Biochemist: The target is an Enterococcus RNA polymerase sigma factor of the sigma-70 family.

Target sequence: MKETIAPVIVEKYEGLIRKVTYRCGVYSHHHNFEDYLQEARWQLVLLAVDYTDIQSFEEAFPLSYLYKKLYWSLIDFQRKQKERENLVDLAKEGLEVPAKLEALNELEIQVAFQEFYTQLDEKDQERLTALLGGRPLSRQMKSYYRQILREKFKLFFQSF

Starting minibinder: SMSYQEFLDVLRANGPDVTSKGWLKEIARDVLGVEDEEDIDRAARLFIAGTPESFQEARDIFFN

In silico complex, binder last:
């Protein structure tokens, strides 16, 4: 019984799966569309394996959590797909992969951003998290947070 | 205080692209207030290209 709720969960959340897939820029005519759907379905199966009924599953995983979990999983899947495609192209033509250079630049940016974030005080970390995390903010509060953080990001980007 | 890993987990839960391109686009959109999605995408690509000229072009878009 508990191992059988995964098909019900996948069926119930098919609309969410499609919505998240579309947010990743992957539409029904995309050559990998079905692969993205299957990845999202698999992620739901993994979440559902420890639950014996739908109500307990939904109490543990609010819709907002499921949306974000699936989105992040598909973004990671998309990145791995691009890496695979670049490796095939390299092997086929014997050329150095341009995506490898971009990956090195991206790593440098990520390291720099980690240092930038760590140097922000606790209040600015909270402000940045609120802006990027989509927390409800009043128009005035959002404008205030942006004003405070803009100059700090200007310095960050100027350091390159 | 929220650690950097906890911050990344919040970003992942809210759906930003974990790659630097995705972060740059979300920062441009949600922190810097850039409105034109073509400018956002272009600036992120320019910044990742990583030349002095492309960095400056990206900054001009971010802070016009």
């Amino acid at each position: 019984m508990k191992e059988t709720i995964a098909p019900v969960i996948v069926e119930k959340y098919e609309g969410l799966i499609r919505k998240v897939t579309y947010r990743c820029g992957v539409y029904s005519h995309h050559h990998n569309f079905e692969d993205y759907l299957q990845e999202a379905r698999w992620q739901l199966v993994l979440l559902a394996v420890d639950y014996t009924d739908i109500q307990s599953f939904e109490e543990a995983f609010p819709l907002s959590y499921l949306y974000k979990k699936l989105y992040w999983s598909l973004i990671d899947f998309q990145r791995k797909q691009k890496e695979r495609e670049n490796l095939v192209d390299l092997a086929k033509e014997g050329l150095e992969v341009p995506a490898k250079l971009e990956a090195l630049n991206e790593l440098e940016i990520q390291v720099a951003f980690q240092e930038f974030y760590t140097q922000l005080d606790e209040k600015d970390q909270e402000r940045l998290t609120a802006l990027l995390g989509g927390r409800p903010l009043s128009r005035q509060m959002k404008s205030y947070y942006r004003q405070i953080l803009r100059e700090k990001f200007k310095l960050f980007f100027q350091s390159f | 205080s929220m650690s950097y890993q906890e911050f990344l987990d919040v970003l992942r839960a809210n759906g930003p692209d974990v790659t630097s391109k995705g972060w740059l686009k979300e920062i441009a959109r949600d922190v810097l207030g850039v409105e034109d999605e073509e400018d956002i995408d272009r600036a992120a690509r320019l910044f990742i290209a990583g030349t002095p000229e492309s960095f400056q072009e990206a900054r001009d878009i971010f802070f016009n």

Structural biologist: The structures and binding effects here are model predictions, so experiments might show something different.

Biochemist: With the starting binder as the reference, what do R12M and F62D do together?

Structural biologist: That mutant underperforms badly in silico and cannot be placed reliably on the target. Binder R12 has no stable partner there, whereas F62, in helix 4, rests against target F157. Putting a carboxylate beside that ring is plausibly costly, though the replacements aren't separated.

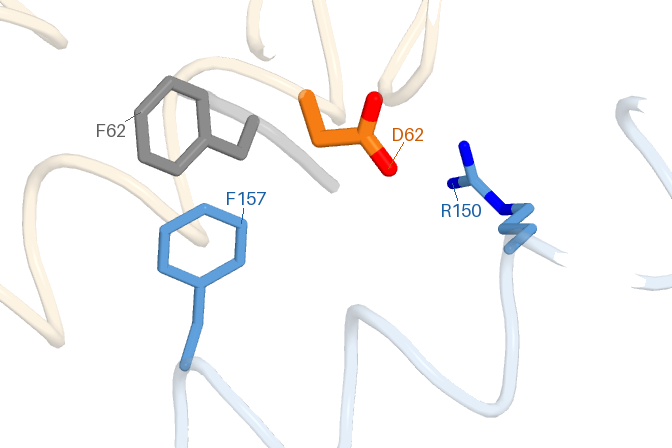
F62D is overlaid on the reference pose near target R150 and F157, with the old side chain gray, the new one orange and target residues blue. The close-ups each come from a single predicted structure, whose polar contacts are dashed; a bond that most other predictions lack is treated as absent in the text.

Biochemist: What about S20V, in helix 2?

Structural biologist: It outperforms in silico and becomes the reference. Serine touches target E106 and I109 and hydrogen-bonds to E106. Valine gives up the hydrogen bonding but keeps both neighbours. Its compact, nonpolar branches probably suit I109 and the hydrocarbon stretch of E106 better.

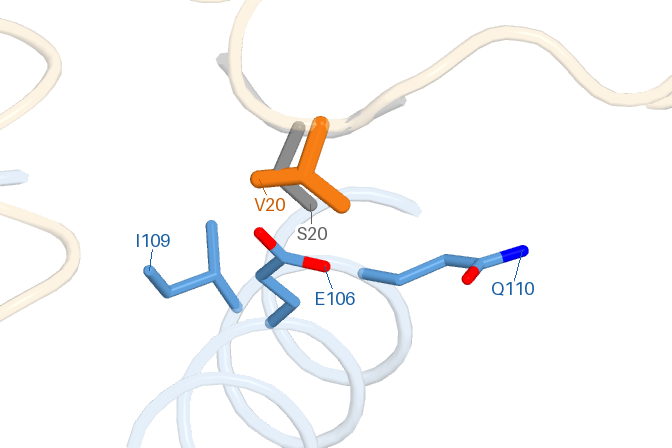
S20V is shown with target E106, I109 and Q110.

Biochemist: How does S3D with F47L fare?

Structural biologist: The pair underperforms in silico. Binder position 3 only grazes target Y117 either way. In helix 3, however, F47 spans target I109, F157 and F160, while leucine reaches just F157. Other binder residues gain contacts, including L24 with I109, but apparently not enough to replace the ring.

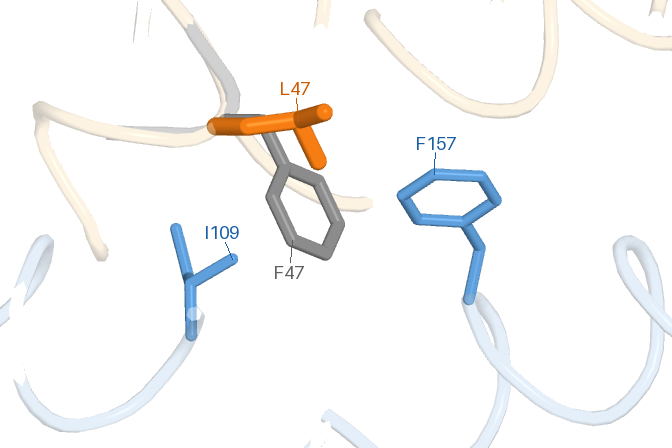
F47L is shown beside target I109 and F157.

Biochemist: And L11R with D30L?

Structural biologist: They come out about level in silico, so the reference stays. In helix 1, arginine loses the contact L11 makes with target L132. In helix 2, the new leucine picks up L132 and keeps the backbone hydrogen bond to target R146. The loss and gain may cancel, or both may be minor.

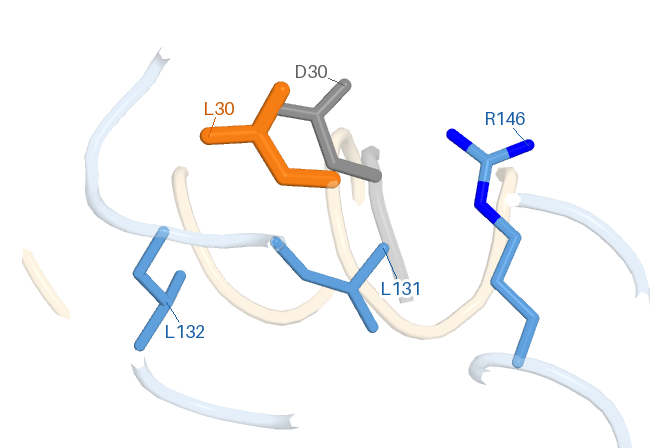
D30L appears with target L131, L132 and R146.

Biochemist: What happens with F55R, in helix 4?

Structural biologist: Performance in silico hardly changes, and it isn't kept. Arginine lies against target F160, as phenylalanine does, and adds a salt bridge to target E108. That pairing may only repay the cost of drawing the charges out of water.

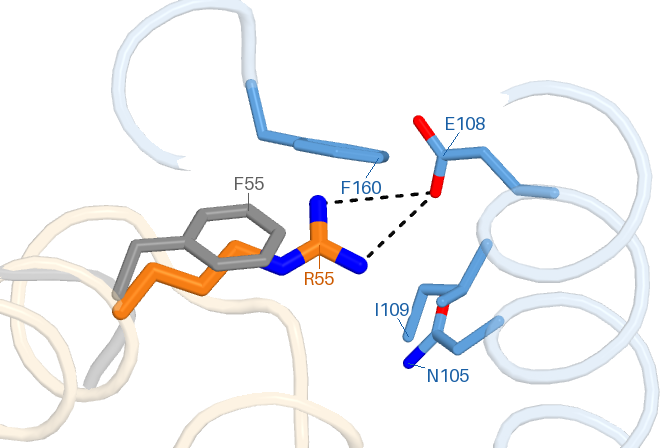
F55R is shown among target N105, E108, I109 and F160.

Biochemist: Suppose L11R comes with R29E?

Structural biologist: This mutant roughly matches the reference in silico and is set aside. Binder position 11 retains only a faint contact with target L132. Position 29, in helix 2, goes from brushing target R146 to hydrogen-bonding with it through the binder's backbone, an interaction that needs no particular side chain.

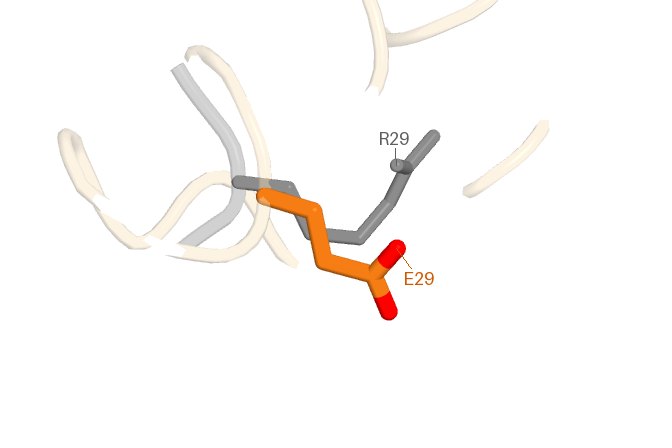
R29E is shown with no target residue near enough to draw.

Biochemist: What about the loop replacements M2K and V34M?

Structural biologist: It's essentially a tie in silico, so neither is retained. Lysine keeps methionine's contact with target T129 but loses the backbone hydrogen bond to target Y117, and binder V31 loses target L131. Position 34 has no lasting target contact in either form.

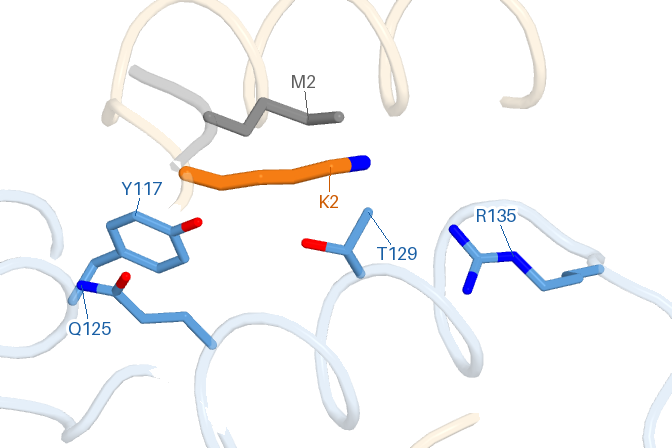
M2K appears with target Y117, Q125, T129 and R135.

Biochemist: And A28N together with I48K?

Structural biologist: In silico, they underperform by a wide margin, with no dependable bound arrangement. Binder I48, in helix 3, normally lies against target E102 and E106, its backbone hydrogen-bonded to N105. Lysine might seem suited to those glutamates, but could sacrifice a close fit. A28 has no steady contact with the target, though asparagine there might disturb the binder's fold. Either could be responsible.

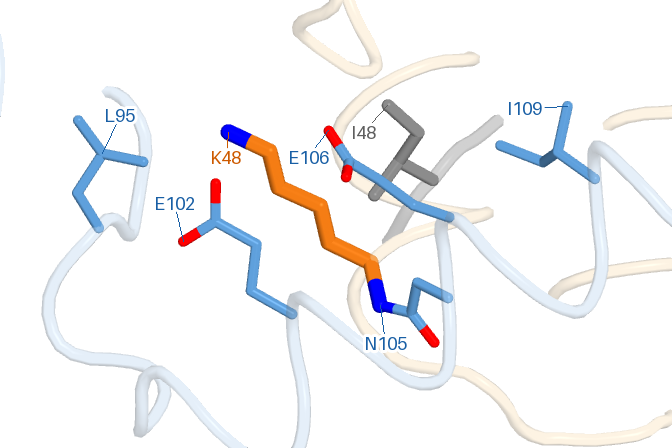
I48K is shown with target L95, E102, N105, E106 and I109.

Biochemist: How do S3W and I27M compare?

Structural biologist: The mutant underperforms the reference in silico. Binder I27, in helix 2, nestles among target F113, F153 and F157. Methionine keeps F153 but trades the other rings for L128 and L132. Tryptophan reaches target Q114, while binder M2 loses its hydrogen bond to Y117 and binder F7 loses T129. Leaving the aromatic cluster is a plausible cause, but it isn't isolated.

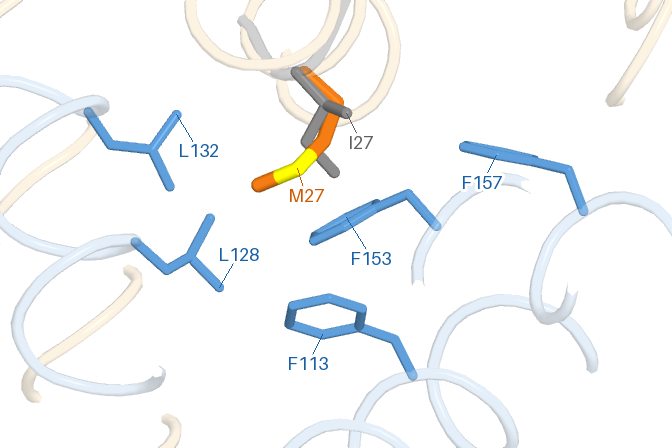
I27M is shown among target F113, L128, L132, F153 and F157.

Biochemist: What do V20K and P52F give?

Structural biologist: A mutant that greatly underperforms in silico. Lysine forms a salt bridge with target E106 and touches Q110, but abandons I109. Position 52, in helix 4, holds no consistent contact before or after. The binder shifts, separating its F7, L24 and F47 from target L132, F157 and F160, respectively. The salt bridge seems a poor exchange for that hydrophobic contact, although P52F may contribute.

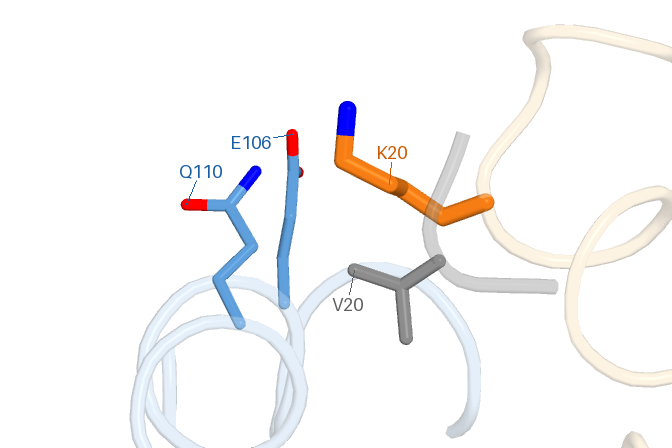
V20K appears beside target E106 and Q110.

Biochemist: And D30E with F62Y?

Structural biologist: They're on a par with the reference in silico and aren't adopted. Glutamate keeps the backbone hydrogen bond to target R146 and also reaches L132. Tyrosine preserves the contact with target F157. Set beside the F62D mutant, this suggests an aromatic ring suits binder position 62.

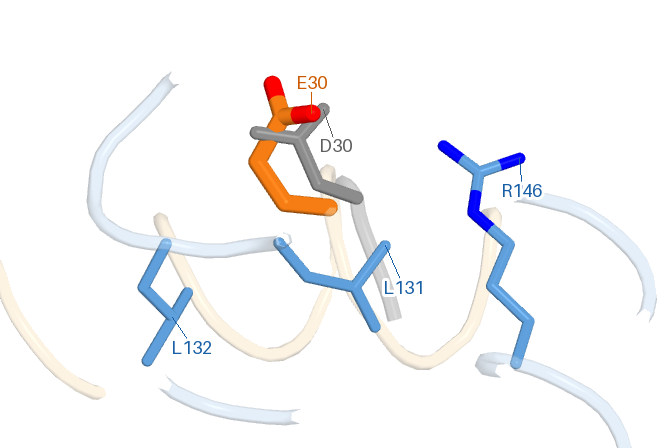
D30E is shown with target L131, L132 and R146.

Biochemist: What about V20W and L24F, both in helix 2?

Structural biologist: Together they underperform severely in silico. Tryptophan keeps target E106 and I109 and adds Q110, while phenylalanine keeps leucine's partner, target F157. Binder I27 and L32 gain interactions, but F63 loses target F153 and its hydrogen bond to R150. The extra bulk may unseat helix 4.

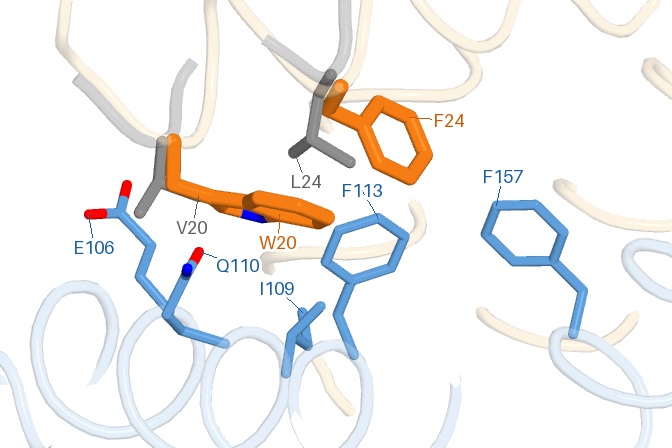
V20W and L24F appear with target E106, I109, Q110, F113 and F157.

Biochemist: How does F7V with W23I do?

Structural biologist: There's little difference in silico, and the reference stands. Binder F7, in helix 1, touches target F113, Y117, L128, T129 and L132, whereas valine retains only Y117. Position 23, in helix 2, keeps target F113 but loses I109. Binder V20 gains target Q110, and R29 a backbone hydrogen bond to target R146, which might compensate.

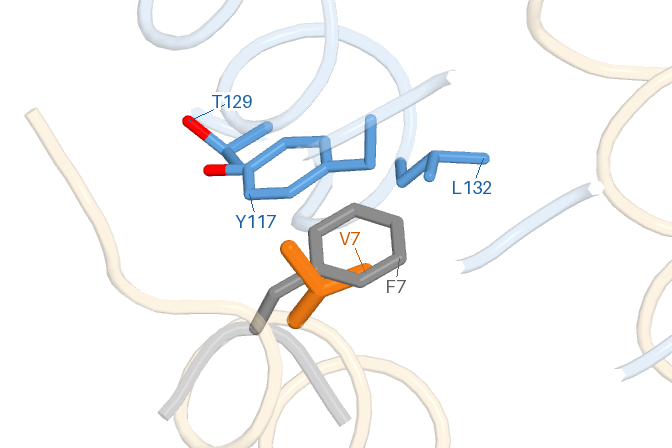
F7V is shown near target Y117, T129 and L132.

Biochemist: And F7V alone?

Structural biologist: It also runs about even in silico and isn't kept. Valine again holds only target Y117. Binder V10 loses target T129, and S1 switches its hydrogen bonding from target E122 to Q125. The contacts don't explain why shrinking such a well-connected residue costs so little.

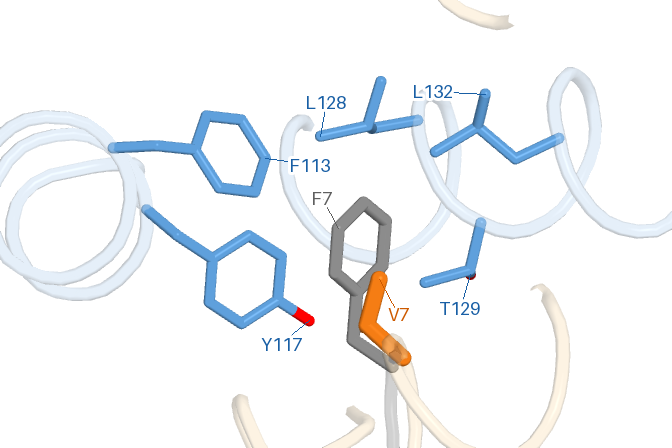
F7V is shown with target F113, Y117, L128, T129 and L132.

Biochemist: What happens with P16V and E26S?

Structural biologist: This mutant outperforms in silico, so both replacements join S20V in the reference. Valine, in a binder loop, skims target L132, where proline has no settled contact. Position 26, in helix 2, skims L132 before and after. Binder V20 gains target Q110 and I27 gains L132, while S1 loses its hydrogen bond to target E122 and M2 loses T129. Helix 2 may settle better, but the direct contacts explain little, and neither replacement can be credited alone.

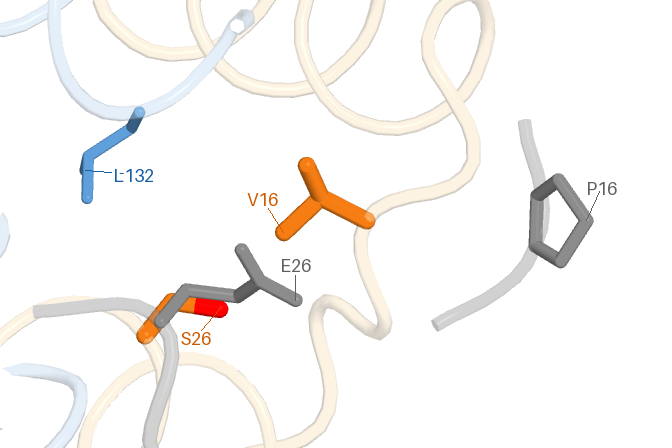
E26S and P16V appear with target L132.

Biochemist: What about L32R with F63M?

Structural biologist: It underperforms heavily in silico. Binder L32, in helix 2, leans on target R150. Arginine makes a backbone hydrogen bond there but brings like charges together. In helix 4, methionine keeps target K154 and F157 and adds Q158, yet loses F63's hold on R150 and F153. Binder F7 and V31 also lose target L132, and V31 loses L131. Repulsion and the missing ring could both matter.

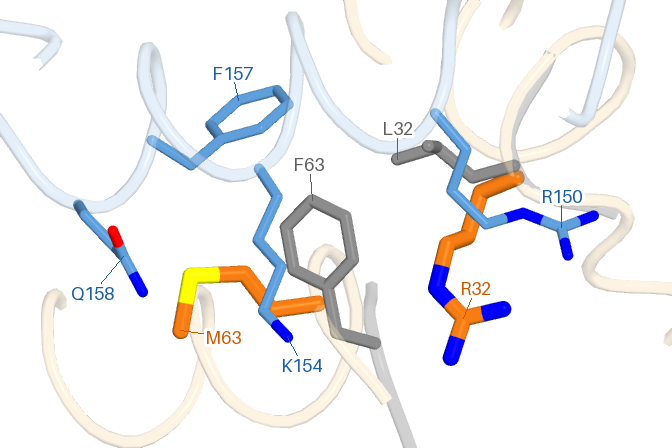
F63M and L32R are shown with target R150, K154, F157 and Q158.

Biochemist: And L11W?

Structural biologist: In silico it underperforms the reference. Tryptophan keeps target L132 and adds F113. Binder M2 regains target T129 and N14 hydrogen-bonds to the backbone of target G133, while V20 loses Q110. The contacts offer no clear cause, though the large ring may crowd its neighbours.

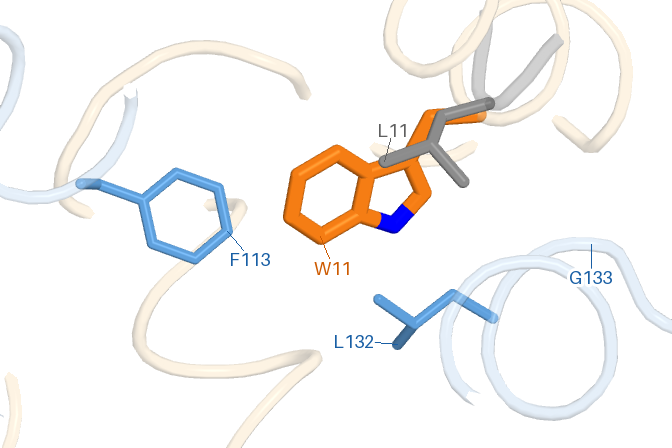
L11W appears with target F113, L132 and G133.

Biochemist: Which design ranks highest overall?

Structural biologist: The one carrying P16V, S20V and E26S, which far outperforms the start in silico and has a confidently predicted interface.

Its sequence: SMSYQEFLDVLRANGVDVTVKGWLKSIARDVLGVEDEEDIDRAARLFIAGTPESFQEARDIFFN

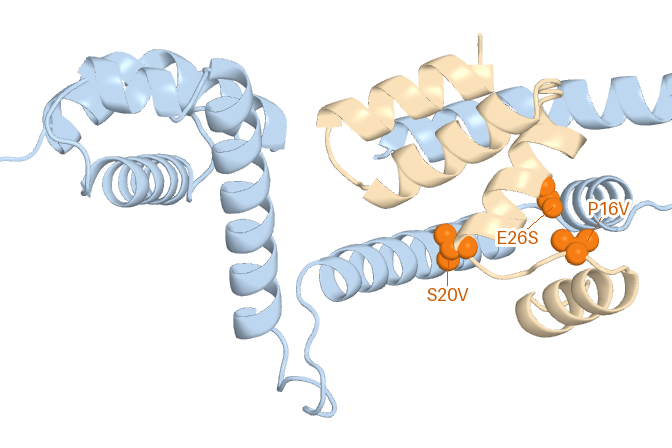
The whole complex shows the target in pale blue and the binder in pale orange, with the P16V, S20V and E26S side chains as orange spheres.

Biochemist: So what does this target want from a binder?

Structural biologist: The predictions favor well-fitted hydrophobic side chains over target I109, F113, L132, F153, F157 and F160. The clearest preference is for compact, nonpolar valine at binder position 20. Paired replacements suggest keeping aliphatic residues at 24, 27, 32 and 48 and aromatic rings at 47, 62 and 63, and they favor V16 with S26. Binder Y4 and V31 also carry the modelled interface, though neither is varied. Positions 7, 23, 30 and 55 tolerate the alternatives tried.

The predictions argue against tryptophan at binder position 11 and, less directly, against added bulk at 20 and 24 or charge at 20, 32, 48 and 62. An extra contact or salt bridge is not enough by itself to improve predicted binding.